Student: The target is a cache domain-containing protein from Aureivirga.

Target sequence: MKRIFYLLIFISFISCIDDDDPAFEPVDFCPNYQICLKSSQIETLQNDLEKTRAHFDFYSTAEIVEFFKTKKEENPFLFILDSEGNVLIDNHTPYTEGQNLYESIDRITGSYYIQDIINSTSTLGENNWTSHFAENPSSEKLQQIYAIVSSIEKDGEKIIFGNKNFVEK

Starting minibinder sequence: GKTKEEVVAEIKKVLFYVSNNLEQMSLEELKEALKELQELLAELEEFAGEPDARKPIKFVRQRIRDLQGVIKEREQ

Computed backbone of the complex, before any changes:
Amino acid sequence: MKRIFYLLIFISFISCIDDDDPAFEPVDFCPNYQICLKSSQIETLQNDLEKTRAHFDFYSTAEIVEFFKTKKEENPFLFILDSEGNVLIDNHTPYTEGQNLYESIDRITGSYYIQDIINSTSTLGENNWTSHFAENPSSEKLQQIYAIVSSIEKDGEKIIFGNKNFVEK
Amino acid sequence: GKTKEEVVAEIKKVLFYVSNNLEQMSLEELKEALKELQELLAELEEFAGEPDARKPIKFVRQRIRDLQGVIKEREQ
Repeated sequence: MKRIFYLLIFISFISCIDDDDPAFEPVDFCPNYQICLKSSQIETLQNDLEKTRAHFDFYSTAEIVEFFKTKKEENPFLFILDSEGNVLIDNHTPYTEGQNLYESIDRITGSYYIQDIINSTSTLGENNWTSHFAENPSSEKLQQIYAIVSSIEKDGEKIIFGNKNFVEK
Repeated sequence: GKTKEEVVAEIKKVLFYVSNNLEQMSLEELKEALKELQELLAELEEFAGEPDARKPIKFVRQRIRDLQGVIKEREQ
């Protein structure tokens, strides 16, 4: 009875440790965008956000998406979401574009990070900083992102737009 | 006369064309686009008394300044 019980416990522990799982490198959470991002990164993300906001004064949402889908070099940090969590534009992490990420979970923090972004923009026109972890296409590692985000109402819909970049080493 | 919406639609066509073709446009083509935008801005400014015209007018003025800057740079 003791040996059978140890065998069942041992099998359970082996099943919880799976050598086939992707290697996960430790990541340091950096708590403050002012410490974590270079001043030049902060300025770029802030200034480009205001330029993007100005386009909503002239274009519809569909026209904004059409306009910016060809601007990946000029607006490399831009992303745009609708209030349902659909990714309309994502120039910095293009693998998200066209998906609905409302139920997506940050694998490091366990948060619904798209819902966090949407909720952080509840006050229209206000700019807020948010953070989450995502795969960096350049490094192929989970790395911390900081994003400055805002929202506007367009044709009865809340649209979320922002600029994001990975924390640099 | 044209409605505000018709003027805005024409401006959008020119701005989309310039945005998509900037690198391929000659200096003369850029100057023609600038002239067209300036004429359309003058038409749009006829609606300046309407509360929803202020931001579109401001936006188009800035796009014109940006295009003027591109033209000046290429003339050097």

Tutor: Every structure and every effect on binding discussed here is predicted by computation, not measured.

Student: What does L15→H do in the binder's first helix?

Tutor: L15 only grazes target F58 and Y59. With histidine the modelled interface improves, and this mutant becomes the reference. H15 hydrogen-bonds to target Y59 and rests against Y59 and F67, while binder N20 gains a hydrogen bond to target K71. A polar ring probably suits these aromatic neighbours because it can both pack and hydrogen-bond.

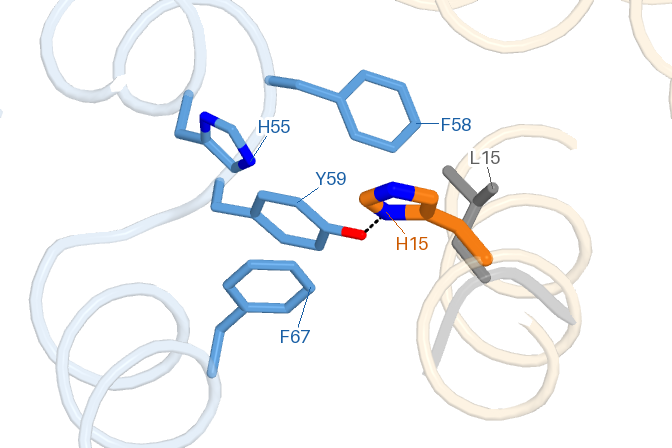
L15→H, with the old side chain gray, the new one orange, and target H55, F58, Y59 and F67 blue. In every panel, a dashed line is a polar contact in that particular model; a bond that most other predictions lack is treated as absent in the text.

Student: And V60→Q, in the third helix?

Tutor: V60 sits against target F58. The mutant is a far poorer predicted binder, with no reliable placement on the target. Glutamine may be too long and polar for this hydrophobic contact.

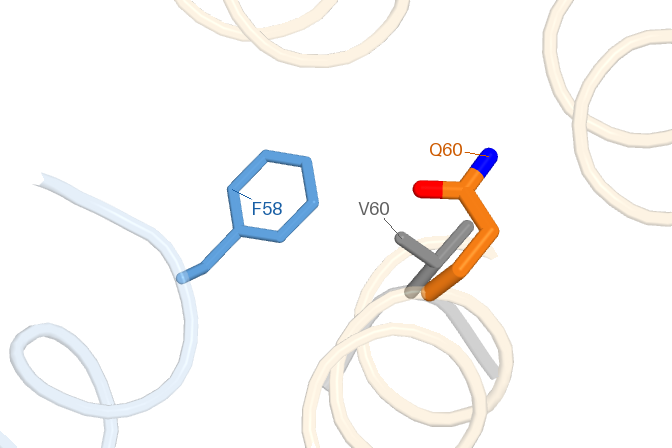
V60→Q overlaid on the reference pose, with target F58.

Student: What about F59→I next door?

Tutor: Binder F59 lies against target A54, H55, F58 and Y59. The modelled interaction gets much weaker, and no convincing complex emerges. Isoleucine is hydrophobic too, but its branched shape probably cannot cover the surface that the flat ring spans.

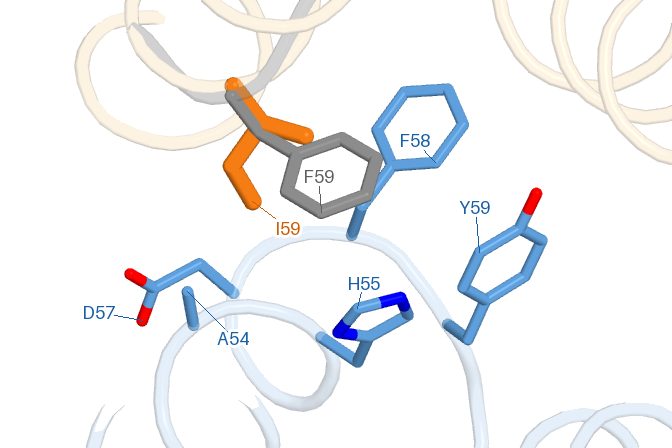
F59→I overlaid on the reference pose, with target A54, H55, F58 and Y59.

Student: How does F16→Y fare in the first helix?

Tutor: In the reference, F16 touches target Y59, E66 and F67. This mutant is predicted to bind more weakly. Tyrosine keeps only the F67 contact, perhaps because accommodating its hydroxyl shifts the ring.

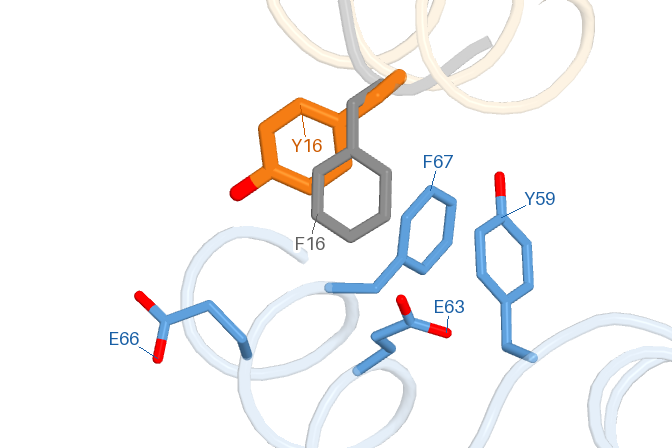
F16→Y beside target Y59, E63, E66 and F67.

Student: What happens with V60→L, where valine meets target F58?

Tutor: The modelled interface deteriorates. Leucine makes no lasting target contact, although binder K12 gains a hydrogen bond to the backbone of target F58. Together with glutamine, this suggests that valine's compact shape matters as well as its hydrophobicity.

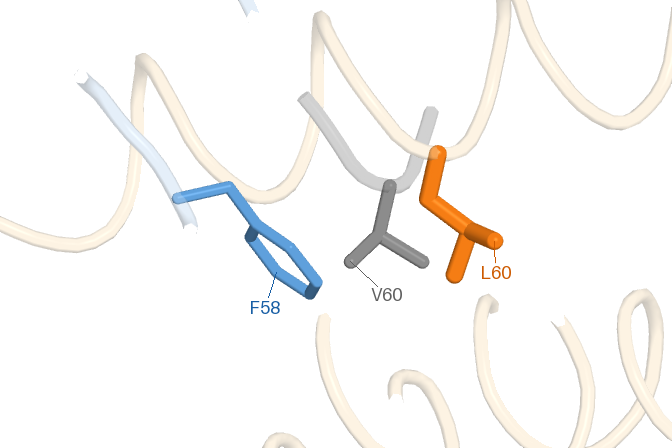
V60→L beside target F58.

Student: And F16→R, replacing the ring that touches target Y59, E66 and F67?

Tutor: That gives a poorer predicted binder. Arginine merely brushes those residues, though binder S19 gains a backbone hydrogen bond to target K71. A positive charge near target E66 apparently does not repay the lost packing.

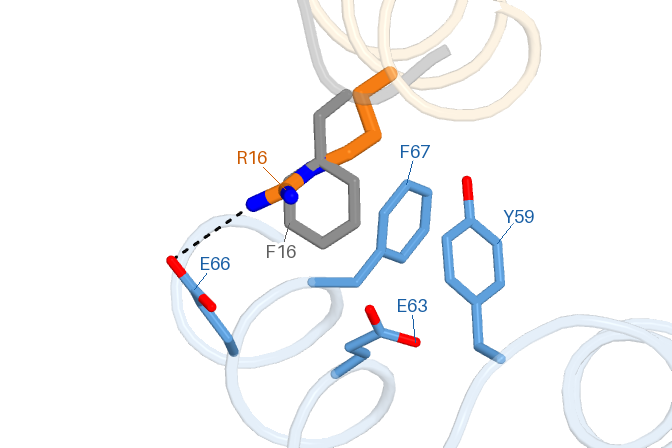
F16→R beside target Y59, E63, E66 and F67.

Student: What does S19→E do, further along that helix?

Tutor: S19 touches target F67 and hydrogen-bonds to target K71. The modelled interaction gets weaker. Glutamate still meets F67 and makes a backbone hydrogen bond to K71, and binder K12 gains one to the backbone of target F58. No salt bridge to K71 appears, so the charge may sit at the interface without a partner.

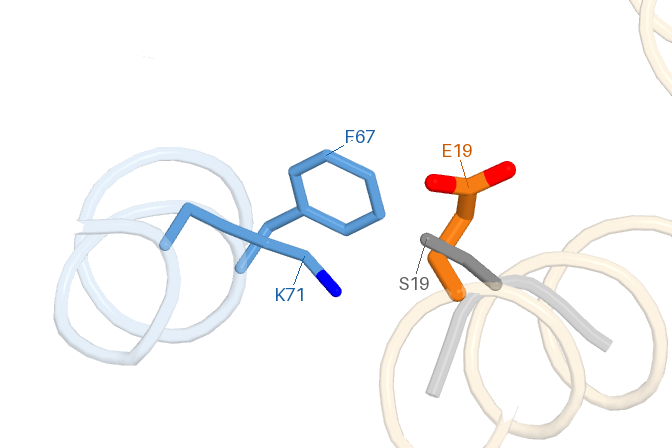
S19→E beside target F67 and K71.

Student: What about H15→Q?

Tutor: H15 hydrogen-bonds to target Y59 and nestles against Y59 and F67. With glutamine, the design is predicted to bind much more weakly, and its position on the target becomes uncertain. Glutamine can also hydrogen-bond, so histidine's ring shape probably matters.

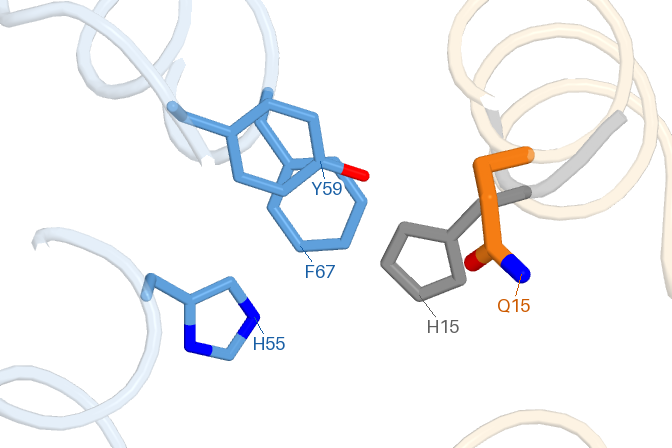
H15→Q beside target H55, Y59 and F67.

Student: And N20→L, also in the first helix?

Tutor: N20 hydrogen-bonds to T70 and K71 in a target loop. The modelled interface deteriorates sharply, leaving no dependable arrangement to inspect. Leucine's side chain cannot make hydrogen bonds, which is the likely cost.

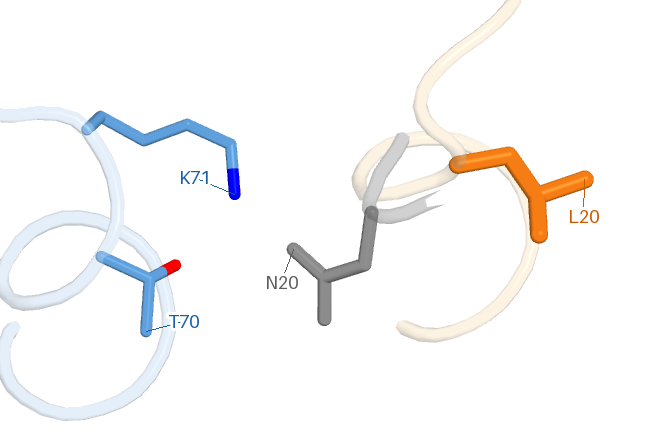
N20→L overlaid on the reference pose, with target T70 and K71.

Student: How does F16→E compare with the ring against target Y59, E66 and F67?

Tutor: It is a poorer predicted binder. Glutamate touches only F67, and binder N20 loses its hydrogen bond to target T70. Repulsion from target E63 and E66 may add to the loss of packing.

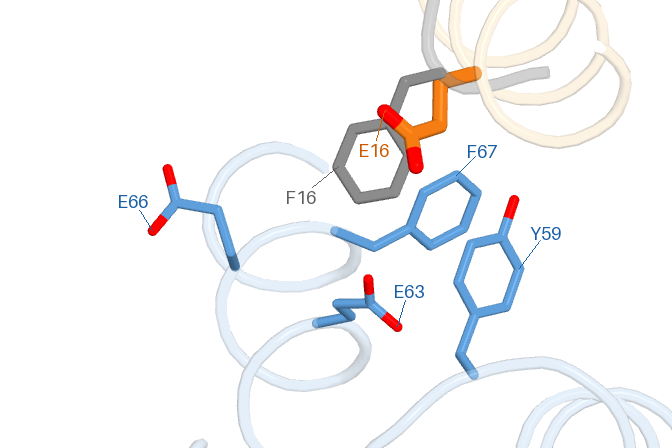
F16→E beside target Y59, E63, E66 and F67.

Student: And F16→K, replacing the same ring?

Tutor: Predicted binding is about the same, so the reference keeps F16. Lysine lies along target Y59 and F67. Its flexible carbon chain may stand in for the ring, with a charge that suits the acidic neighbourhood, although arginine shows that charge alone is insufficient.

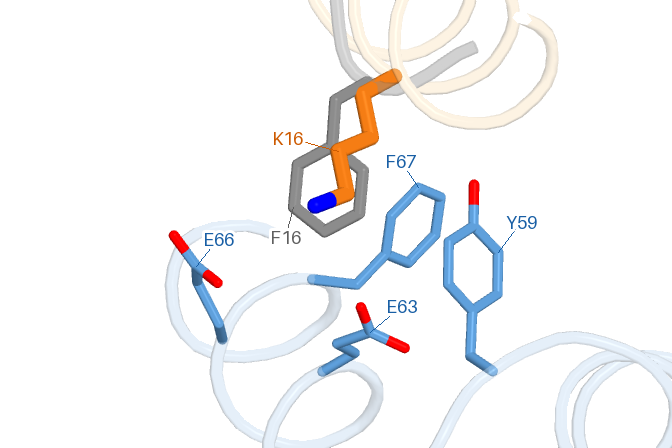
F16→K beside target Y59, E63, E66 and F67.

Student: What does R63→E do in the binder's third helix?

Tutor: R63 has no persistent contact with the target. The mutant is predicted to bind more tightly and becomes the reference, carrying H15 with it. The new glutamate only skims target H55, so direct contacts do not explain the gain. A longer-range charge effect is possible.

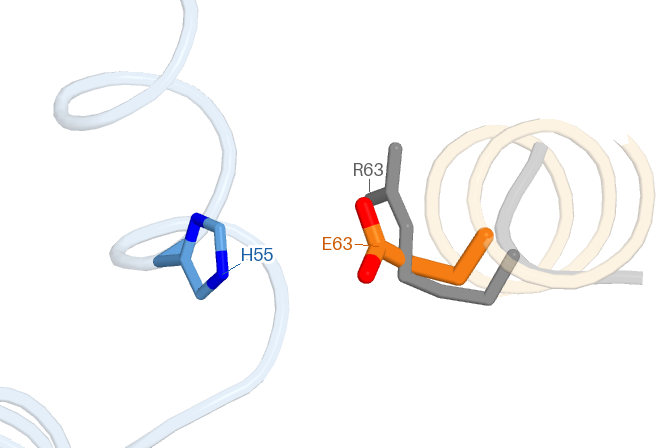
R63→E beside target H55.

Student: What about K55→Q, earlier in that helix?

Tutor: Binder K55 leans on target D57. The modelled interaction gets far weaker. Glutamine hardly reaches D57, suggesting that lysine's length, its positive charge or both matter beside this acidic residue.

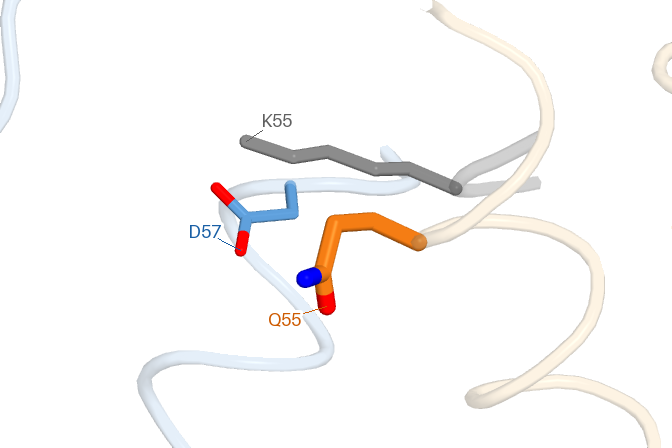
K55→Q beside target D57.

Student: And K55→R, at that same contact with target D57?

Tutor: The modelled interaction is about as strong as before, and K55 stays. Arginine rests against D57 and forms a salt bridge with it, while binder K12 gains a hydrogen bond to the backbone of target F58. Either long, positive side chain seems adequate, and the added bonds bring no clear benefit.

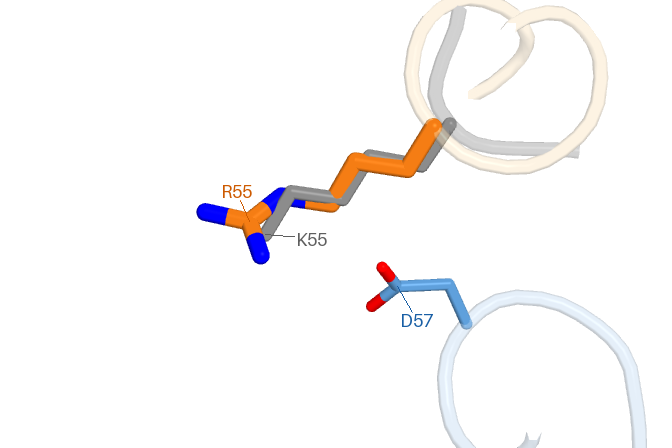
K55→R beside target D57.

Student: What happens with N20→D?

Tutor: N20 makes hydrogen bonds to target T70 and K71. The mutant is a better predicted binder and becomes the reference. Aspartate keeps the T70 hydrogen bond and forms a salt bridge with K71. It probably preserves asparagine's fit while adding a complementary charge.

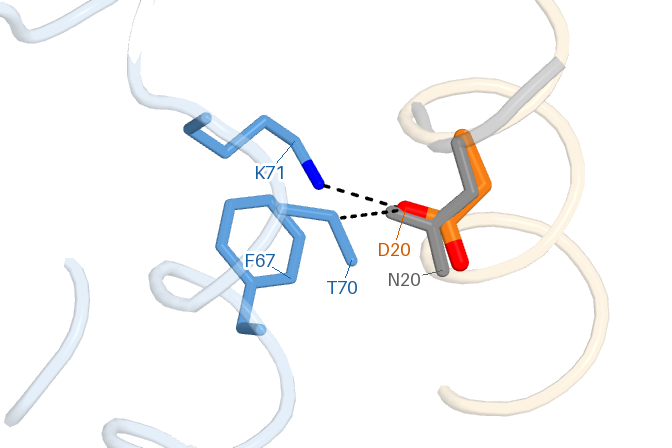
N20→D beside target F67, T70 and K71.

Student: How does F16→L fare?

Tutor: In this reference, F16 touches target E66 and F67. The modelled interface deteriorates. Leucine retains only F67, and binder D20 loses its hydrogen bond to target T70. The shorter reach may change how this part of the helix sits against the target.

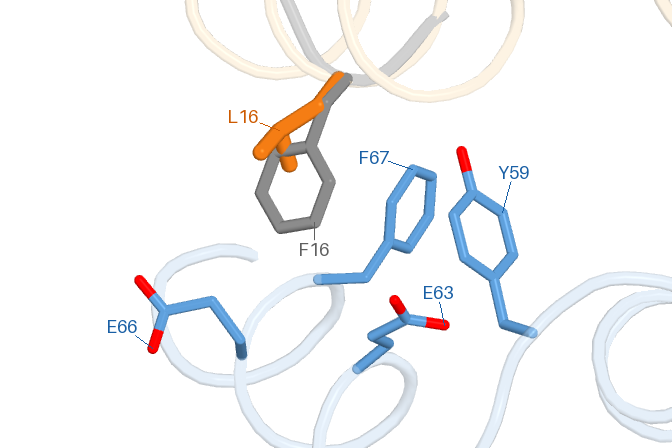
F16→L beside target Y59, E63, E66 and F67.

Student: And K55→H, replacing the lysine against target D57?

Tutor: It is predicted to bind more weakly. The histidine still touches D57, so contact alone does not explain the difference. It is shorter and mostly uncharged, which fits a preference for a long, positive side chain.

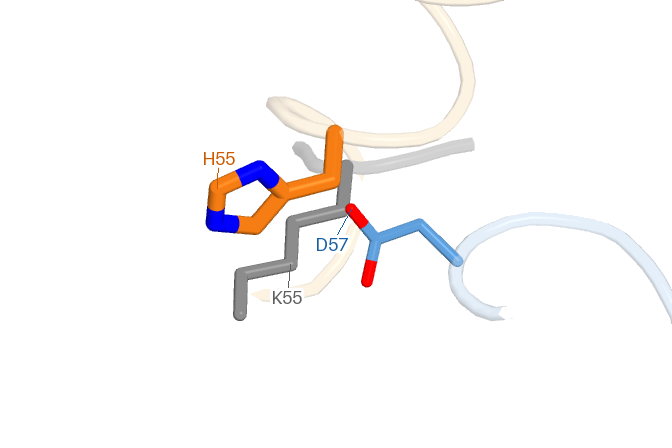
K55→H beside target D57.

Student: Which design comes out best overall?

Tutor: The one carrying L15→H/N20→D/R63→E, which is a far better predicted binder than the start and has a confidently modelled interface.

Its sequence is: GKTKEEVVAEIKKVHFYVSDNLEQMSLEELKEALKELQELLAELEEFAGEPDARKPIKFVRQEIRDLQGVIKEREQ

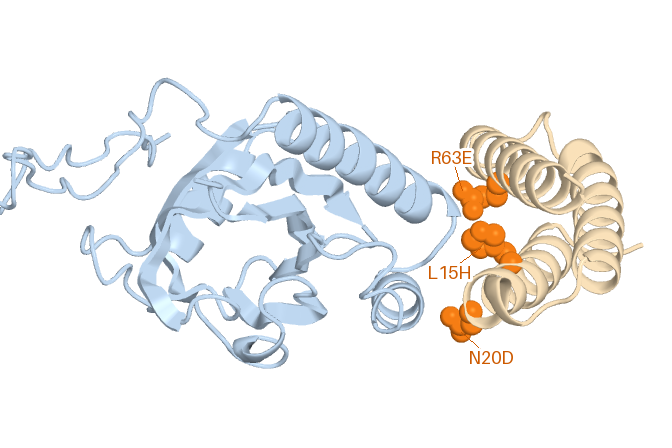
The whole final complex, with the target pale blue, the binder pale orange and the side chains that differ from the start as orange spheres.

Student: What does this target want from a binder?

Tutor: The predictions favor close packing around target F58, Y59 and F67. Binder V8, I11, K12, P56, F59 and V60 gather around F58, and K12 also forms a salt bridge with target E63. Of these, only F59 and V60 are tested by substitution, and the results point to a broad aromatic ring at 59 and a compact hydrophobic side chain at 60. Binder position 15 favors histidine, which both packs and hydrogen-bonds at target Y59. Binder position 16 accepts phenylalanine or lysine against target F67.

Around that patch, the predictions favor well-placed charges: aspartate at binder 20 for target T70 and K71, and lysine or arginine at binder 55 for target D57. Glutamate is preferred to arginine at binder 63, for uncertain reasons.

On the binder, they argue against glutamine at 15, glutamate at 19, leucine at 20, glutamine or histidine at 55, isoleucine at 59, and leucine or glutamine at 60. At position 16, they disfavor arginine, glutamate, leucine and even the closely related tyrosine.